The starting design is a 66-residue minibinder that lays one strand along the edge of a β-sheet in bacterial molybdenum cofactor biosynthesis protein B, with a helix resting on the target to either side. Every structure here is computed, and each verdict on binding comes from assessing those predicted interfaces, not from measurement.

Target: MEETSIDVILLNGGTGIAGRDVTVEVVDGLLDKGMPGFGEIFRMLSFTDDIGSAAILSRATAGVIKRTAVFAMPGSTGAVKLAMERLILPELNHVVNELKKDT

Starting design: MTSKLAEAIKELAEEVPEDEVDEEARELVEELERYLEKLLLEIPYIRAEEDDDGSIVFIAAIRRRR

The binder's second strand pairs through the backbone: Phe58 with target Asn12, Ala60 with target Leu10, and Ile62 with target Asp7 and Val8. Its first helix sets Leu5 and Ile9 into a patch formed by target Leu11, Thr23, Val26 and Leu30. Its second helix brings Leu32, Tyr35 and Leu39 against the surface around target Met84 and Leu89. Each design below mutates the working design, the best so far, and is compared with it.

Design 1 carries p.Val57Thr, and predicted binding is unchanged. In the binder's pairing strand, valine lies against target Gly13, whereas threonine only grazes Asn12 and Gly13. Both side chains are β-branched and suit a strand, which may explain the tolerance. The starting design remains the working design.

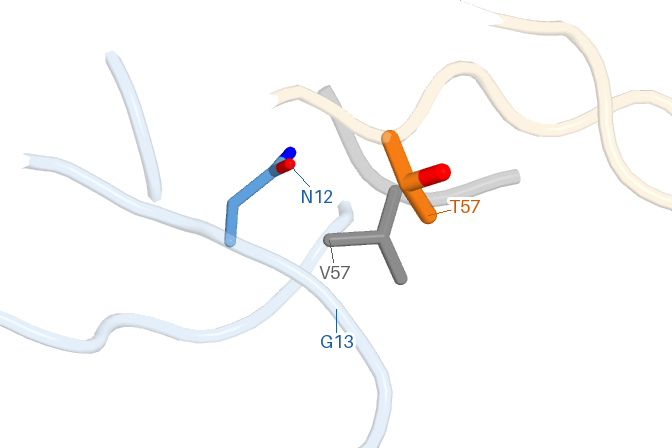
The p.Val57Thr site near target Asn12 and Gly13, with the old binder laid onto the new pose; in close-ups the old side chain is gray, the new one orange and the target blue. The close-ups each come from a single predicted structure, whose polar contacts are dashed; some don't hold up in repeat predictions, and the text doesn't count them.

Design 2 combines p.Leu5Phe, p.Arg63Phe and p.Arg64His, which are predicted to impair binding severely. No reliable placement on the target emerges. In the working design, binder Leu5 fills the patch at target Leu11, Arg63 leans on target Thr4 and Ile6, and Arg64 hydrogen-bonds to target Asp7 and Asn97. Rigid rings may fit these sites poorly, but the effects cannot be separated, and all three mutations are dropped.

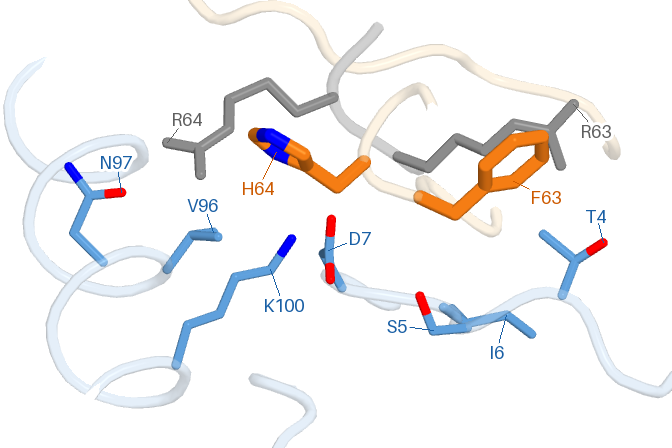
The p.Arg63Phe and p.Arg64His sites with target Thr4 to Asp7, Val96, Asn97 and Lys100.

With p.Phe58Ala, design 3 shows no change in predicted binding. The strand residue loses its side-chain contact with target Asn12 but keeps the backbone pairing, which alanine can supply equally well. The ring seems to contribute little in this pose. The mutation is not kept.

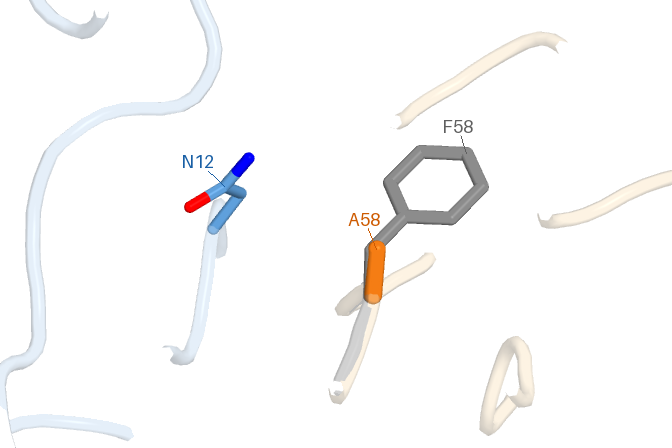
The p.Phe58Ala site beside target Asn12.

Design 4 brings together p.Glu31Lys, p.Tyr35Leu and p.Leu41Asn, and predicted binding is sharply reduced. The model cannot settle on a complex. Binder Glu31 is peripheral in the working design, but Tyr35 covers target Lys81, Met84, Glu85 and Leu89, and loop residue Leu41 meets target Leu92. Shrinking one hydrophobic contact while making another polar is a plausible cause. The set is discarded.

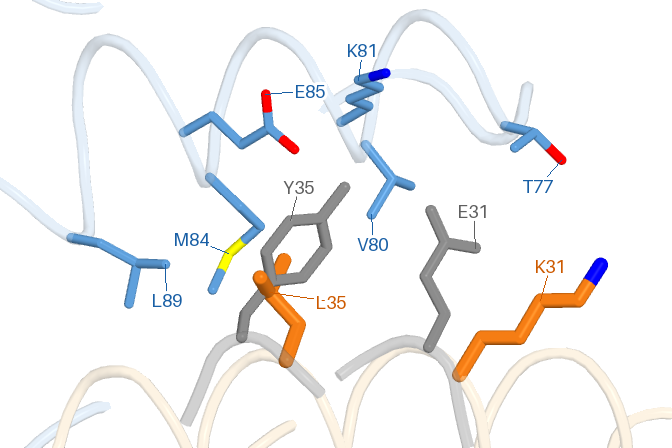
The p.Tyr35Leu and p.Glu31Lys variant laid onto the earlier pose, with target Thr77, Val80, Lys81, Met84, Glu85 and Leu89.

In design 5, p.Glu14Arg, p.Leu41Asp and p.Arg63Met are predicted to impair binding greatly. Again there is no trustworthy pose. Arginine at the end of the first helix would replace a salt bridge to target Lys66 with like charges, and aspartate would put a charge against target Leu92. Methionine also alters the residue lying on target Thr4 and Ile6. Any of these could contribute, and none is retained.

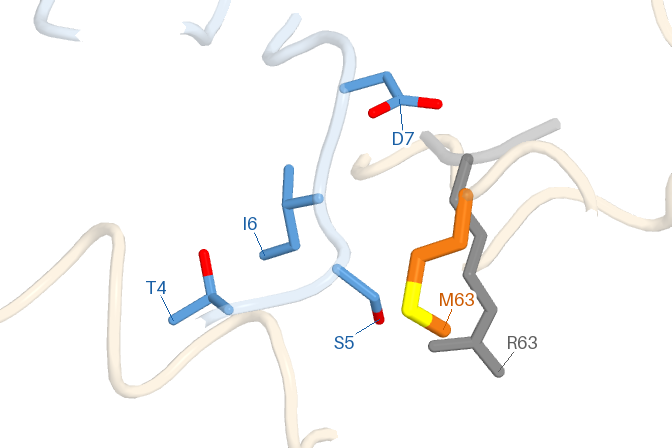
The p.Arg63Met site with target Thr4, Ser5, Ile6 and Asp7.

Design 6 introduces p.Lys10Leu, p.Glu14Trp and p.Phe58Lys; predicted binding is much reduced. The binder's position becomes uncertain. The mutations replace the lysine resting on target Leu30, remove the salt bridge to target Lys66 and put a charge in the pairing strand. Since alanine is tolerated at binder position 58, losing that ring alone is an unlikely explanation. The working design stands.

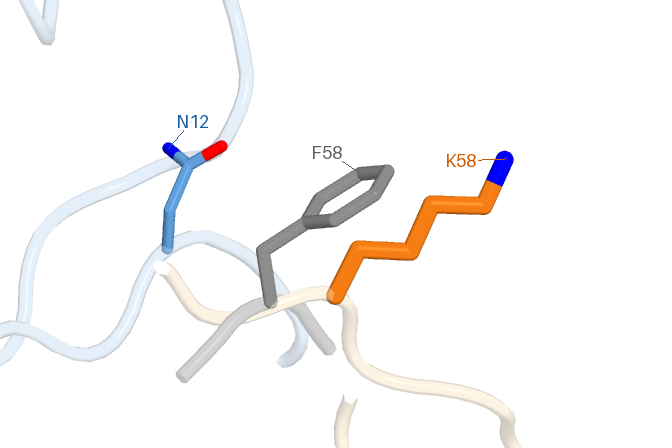
The p.Phe58Lys variant laid onto the earlier pose, beside target Asn12.

For design 7, p.Leu5Met leaves predicted binding where it was. Methionine in the first helix keeps leucine's contacts with target Leu11 and Thr23 but lets go of Val26. A flexible hydrophobic chain appears adequate here, and with no advantage it is not adopted.

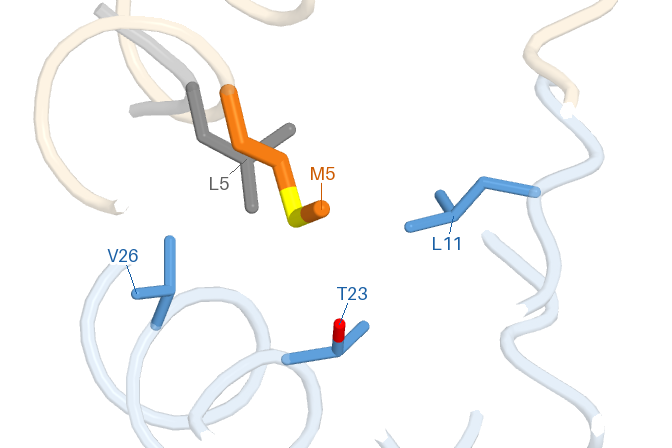
The p.Leu5Met site with target Leu11, Thr23 and Val26.

Design 8 carries p.Tyr35Trp, and predicted binding is greatly improved. Tryptophan gives up tyrosine's hydrogen bond to target Glu85 and its contact with Lys81, while still covering Met84, Glu85 and Leu89. The broader ring probably buries this partly hydrophobic helix face more effectively. One turn along, binder Leu39 now reaches target Leu92 and makes a backbone hydrogen bond to Asn93, although the first helix sheds some contacts. This becomes the working design.

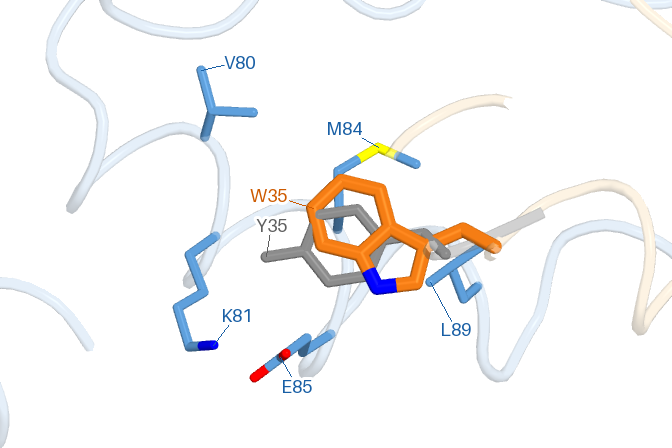
The p.Tyr35Trp site with target Val80, Lys81, Met84, Glu85 and Leu89.

The mutations of design 9, p.Glu24His, p.Leu40Gly and p.Asp52Ala, are predicted to impair binding. None of these binder positions, one in the second helix and two in loops, touches the target consistently before or after. Binder Arg64 loses a hydrogen bond to target Asn93, and glycine may loosen its loop, but the contacts offer no clear explanation. The set is dropped.

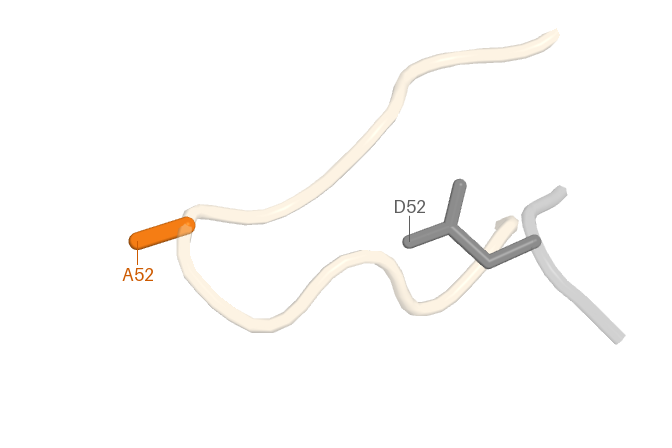
The p.Asp52Ala site, with the old binder laid onto the new pose and no target residue near enough to draw.

Design 10 makes p.Thr2Phe, and predicted binding is reduced. Threonine at the start of the first helix rests on target Val26, while phenylalanine finds no lasting partner. Across the interface, binder Leu39 leaves target Leu89 and Leu92. The bulky ring may unsettle how the binder sits, so threonine stays.

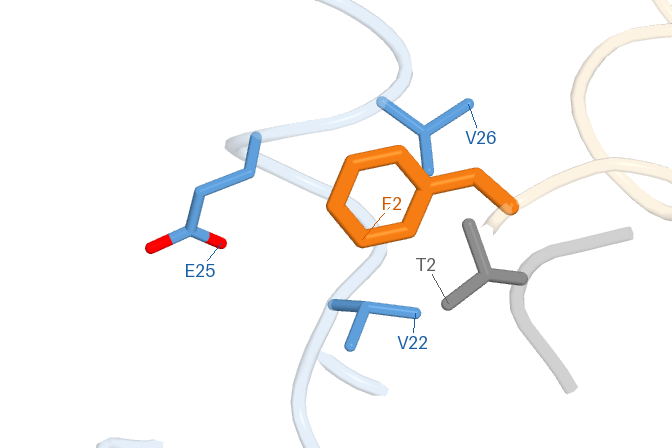
The p.Thr2Phe site with target Val22, Glu25 and Val26.

In design 11, p.Phe58Leu is predicted to impair binding substantially. In the working design, binder Phe58 now contacts target Leu10, Leu11, Asn12 and Val80; leucine retains only the backbone pairing with Asn12. Alanine was harmless in design 3, but there the ring being replaced contacted only Asn12. The ring seems to matter once the pose with Trp35 engages it more fully. Phenylalanine is kept.

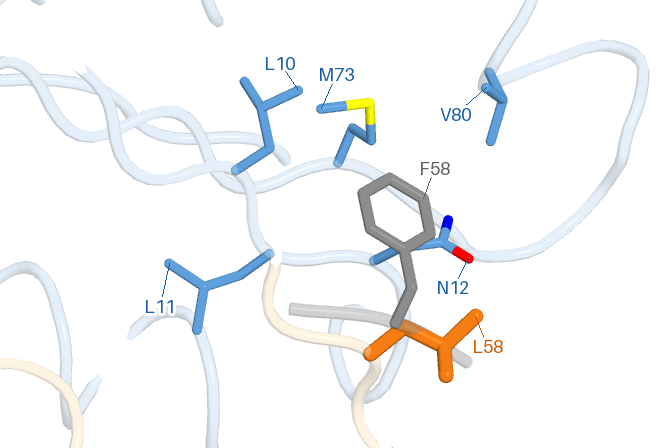
The p.Phe58Leu site with target Leu10, Leu11, Asn12, Met73 and Val80.

With p.Leu5Pro in design 12, predicted binding is essentially unchanged. Proline only skims target Leu11 and Thr23 and loses Val26, so leucine's packing appears dispensable here. Proline is also less disruptive near the start of a helix than in its middle. The mutation is not carried forward.

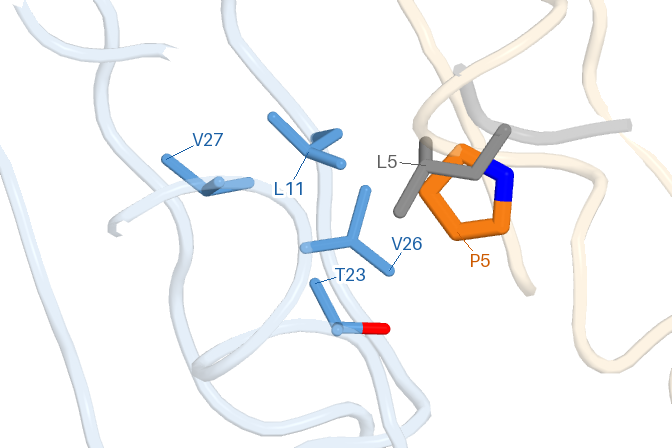
The p.Leu5Pro site with target Leu11, Thr23, Val26 and Val27.

Design 13 has p.Met1His alone, and predicted binding is strongly reduced. Neither residue at the binder's N-terminus holds a contact with the target. As in designs 10 and 11, the first helix regains some of its original contacts while binder Leu39 leaves target Leu92, but nothing local accounts for so large an effect. The working design is unaltered.

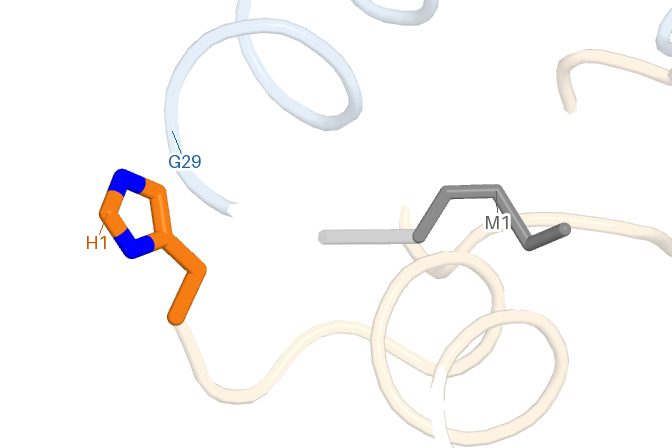
The p.Met1His site near target Gly29, with the old binder laid onto the new pose.

For design 14, p.Leu36Ser is predicted to impair binding. Leucine in the second helix lightly brushes target Leu89 and Leu92, and serine loses touch with them. Binder Leu39 also withdraws from target Leu92 and Asn93. A small polar residue with a weaker preference for helices may support this face less well, so leucine remains.

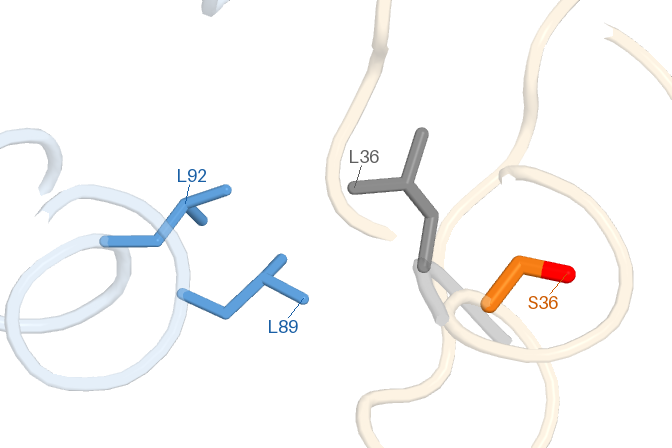
The p.Leu36Ser site with target Leu89 and Leu92.

Design 15, p.Pro44Leu, makes no appreciable difference to predicted binding. Proline in this binder loop grazes target Ile6, and leucine extends that glancing contact to Thr4 and Ser5. It apparently buries too little to matter and is not kept.

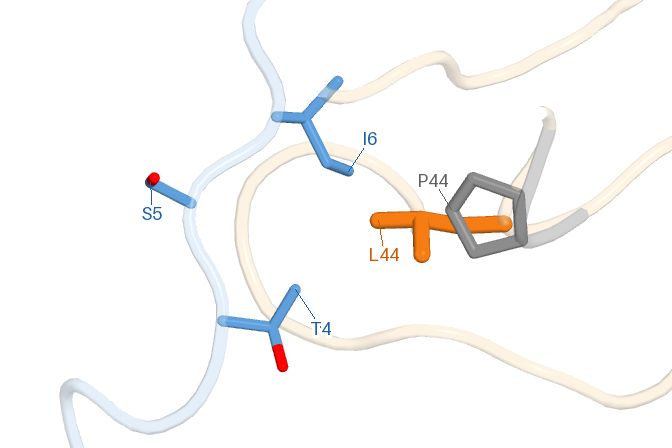
The p.Pro44Leu site with target Thr4, Ser5 and Ile6.

Design 16 combines p.Met1His, p.Ser3Asn and p.Leu41Phe, and predicted binding is improved. Where binder Leu41 meets only target Leu92, phenylalanine spans Leu92, Asn93 and Val96, even as binder Leu39 gives up Leu92 and Asn93. Binder His1 just reaches target Arg20 and Val22, and position 3 stays clear of the target. The wider hydrophobic cover at position 41 is the likeliest cause, especially as histidine alone was unfavorable, but no design isolates it. All three mutations enter the working design.

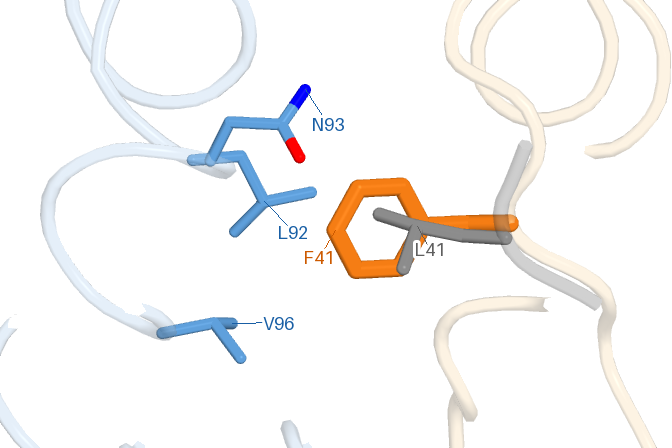
The p.Leu41Phe site with target Leu92, Asn93 and Val96.

In design 17, p.Thr2Tyr, p.Leu12Ala and p.Phe58Leu leave predicted binding greatly reduced. Binder Tyr2 adds target Glu25 to the existing Val26 contact, but Ala12 in the first helix no longer covers target Ile9. Binder Leu58 keeps its hydrogen bonds to target Asn12 while losing the ring's packing, including that on Leu10, Leu11 and Val80. This agrees with design 11, though the other mutations may share the cost. None is adopted.

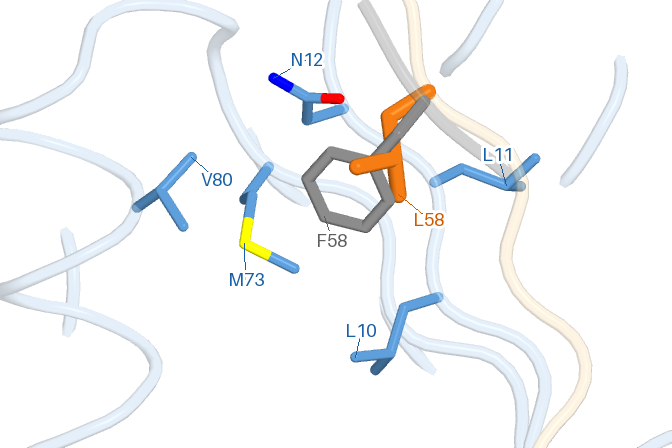
The p.Phe58Leu site with target Leu10, Leu11, Asn12, Met73 and Val80.

Design 18 joins p.Ile9Ser, p.Ile56Gln and p.Ala60Phe, which are predicted to impair binding. Serine in the first helix gives up isoleucine's contact with target Leu30, and glutamine in the pairing strand loses a backbone hydrogen bond to target Asn12. Binder Phe60 keeps its pairing with target Leu10 and adds side-chain contact there, while binder Asp53 forms a salt bridge to target Arg20. These gains apparently fail to offset the losses, and the set is dropped.

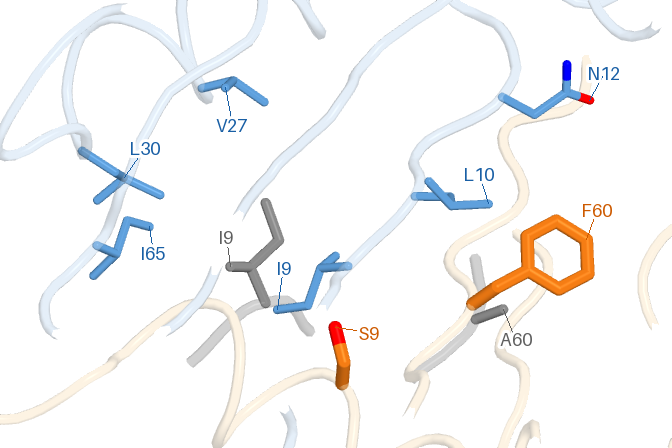
The p.Ala60Phe and p.Ile9Ser sites with target Ile9, Leu10, Asn12, Val27, Leu30 and Ile65.

The best overall is design 16, carrying p.Met1His, p.Ser3Asn, p.Tyr35Trp and p.Leu41Phe. Its interface is modelled with confidence, and its predicted binding is greatly improved over the start.

Final design: HTNKLAEAIKELAEEVPEDEVDEEARELVEELERWLEKLLFEIPYIRAEEDDDGSIVFIAAIRRRR

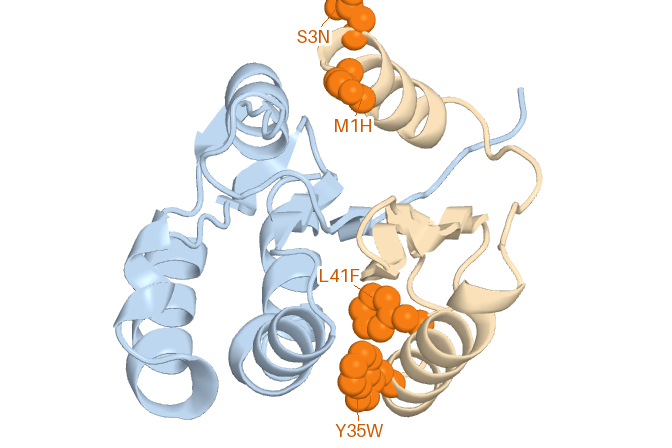
The whole final complex, with the target pale blue, the binder pale orange and side chains that differ from the start as orange spheres.

Against this target, the predictions favor a binder strand whose backbone pairs with target Asp7 to Asn12, through binder positions 58, 60 and 62, reinforced by large hydrophobic side chains. Tryptophan at binder position 35, over target Met84, Glu85 and Leu89, is the best-supported gain, even without tyrosine's hydrogen bond. With it in place, position 58 favors phenylalanine reaching target Leu10 and Val80. Phenylalanine at position 41, across target Leu92 to Val96, also appears useful, though it is seen only alongside other mutations.

The predictions further favor retaining binder Leu36 and a small residue such as Thr2. Binder Ile9 on target Leu30, Leu12 on target Ile9 and Arg64 on target Asn93 and Asn97 are sensible to preserve, on weaker evidence. Binder positions 5, 44 and 57 accept some substitutions without benefit. The changes to avoid are leucine at 58, serine at 36, a ring at 2 and, more tentatively, polar or charged residues at 9 and 41. Even positions away from the interface can shift predicted binding, so each mutation needs judging in the design that carries it.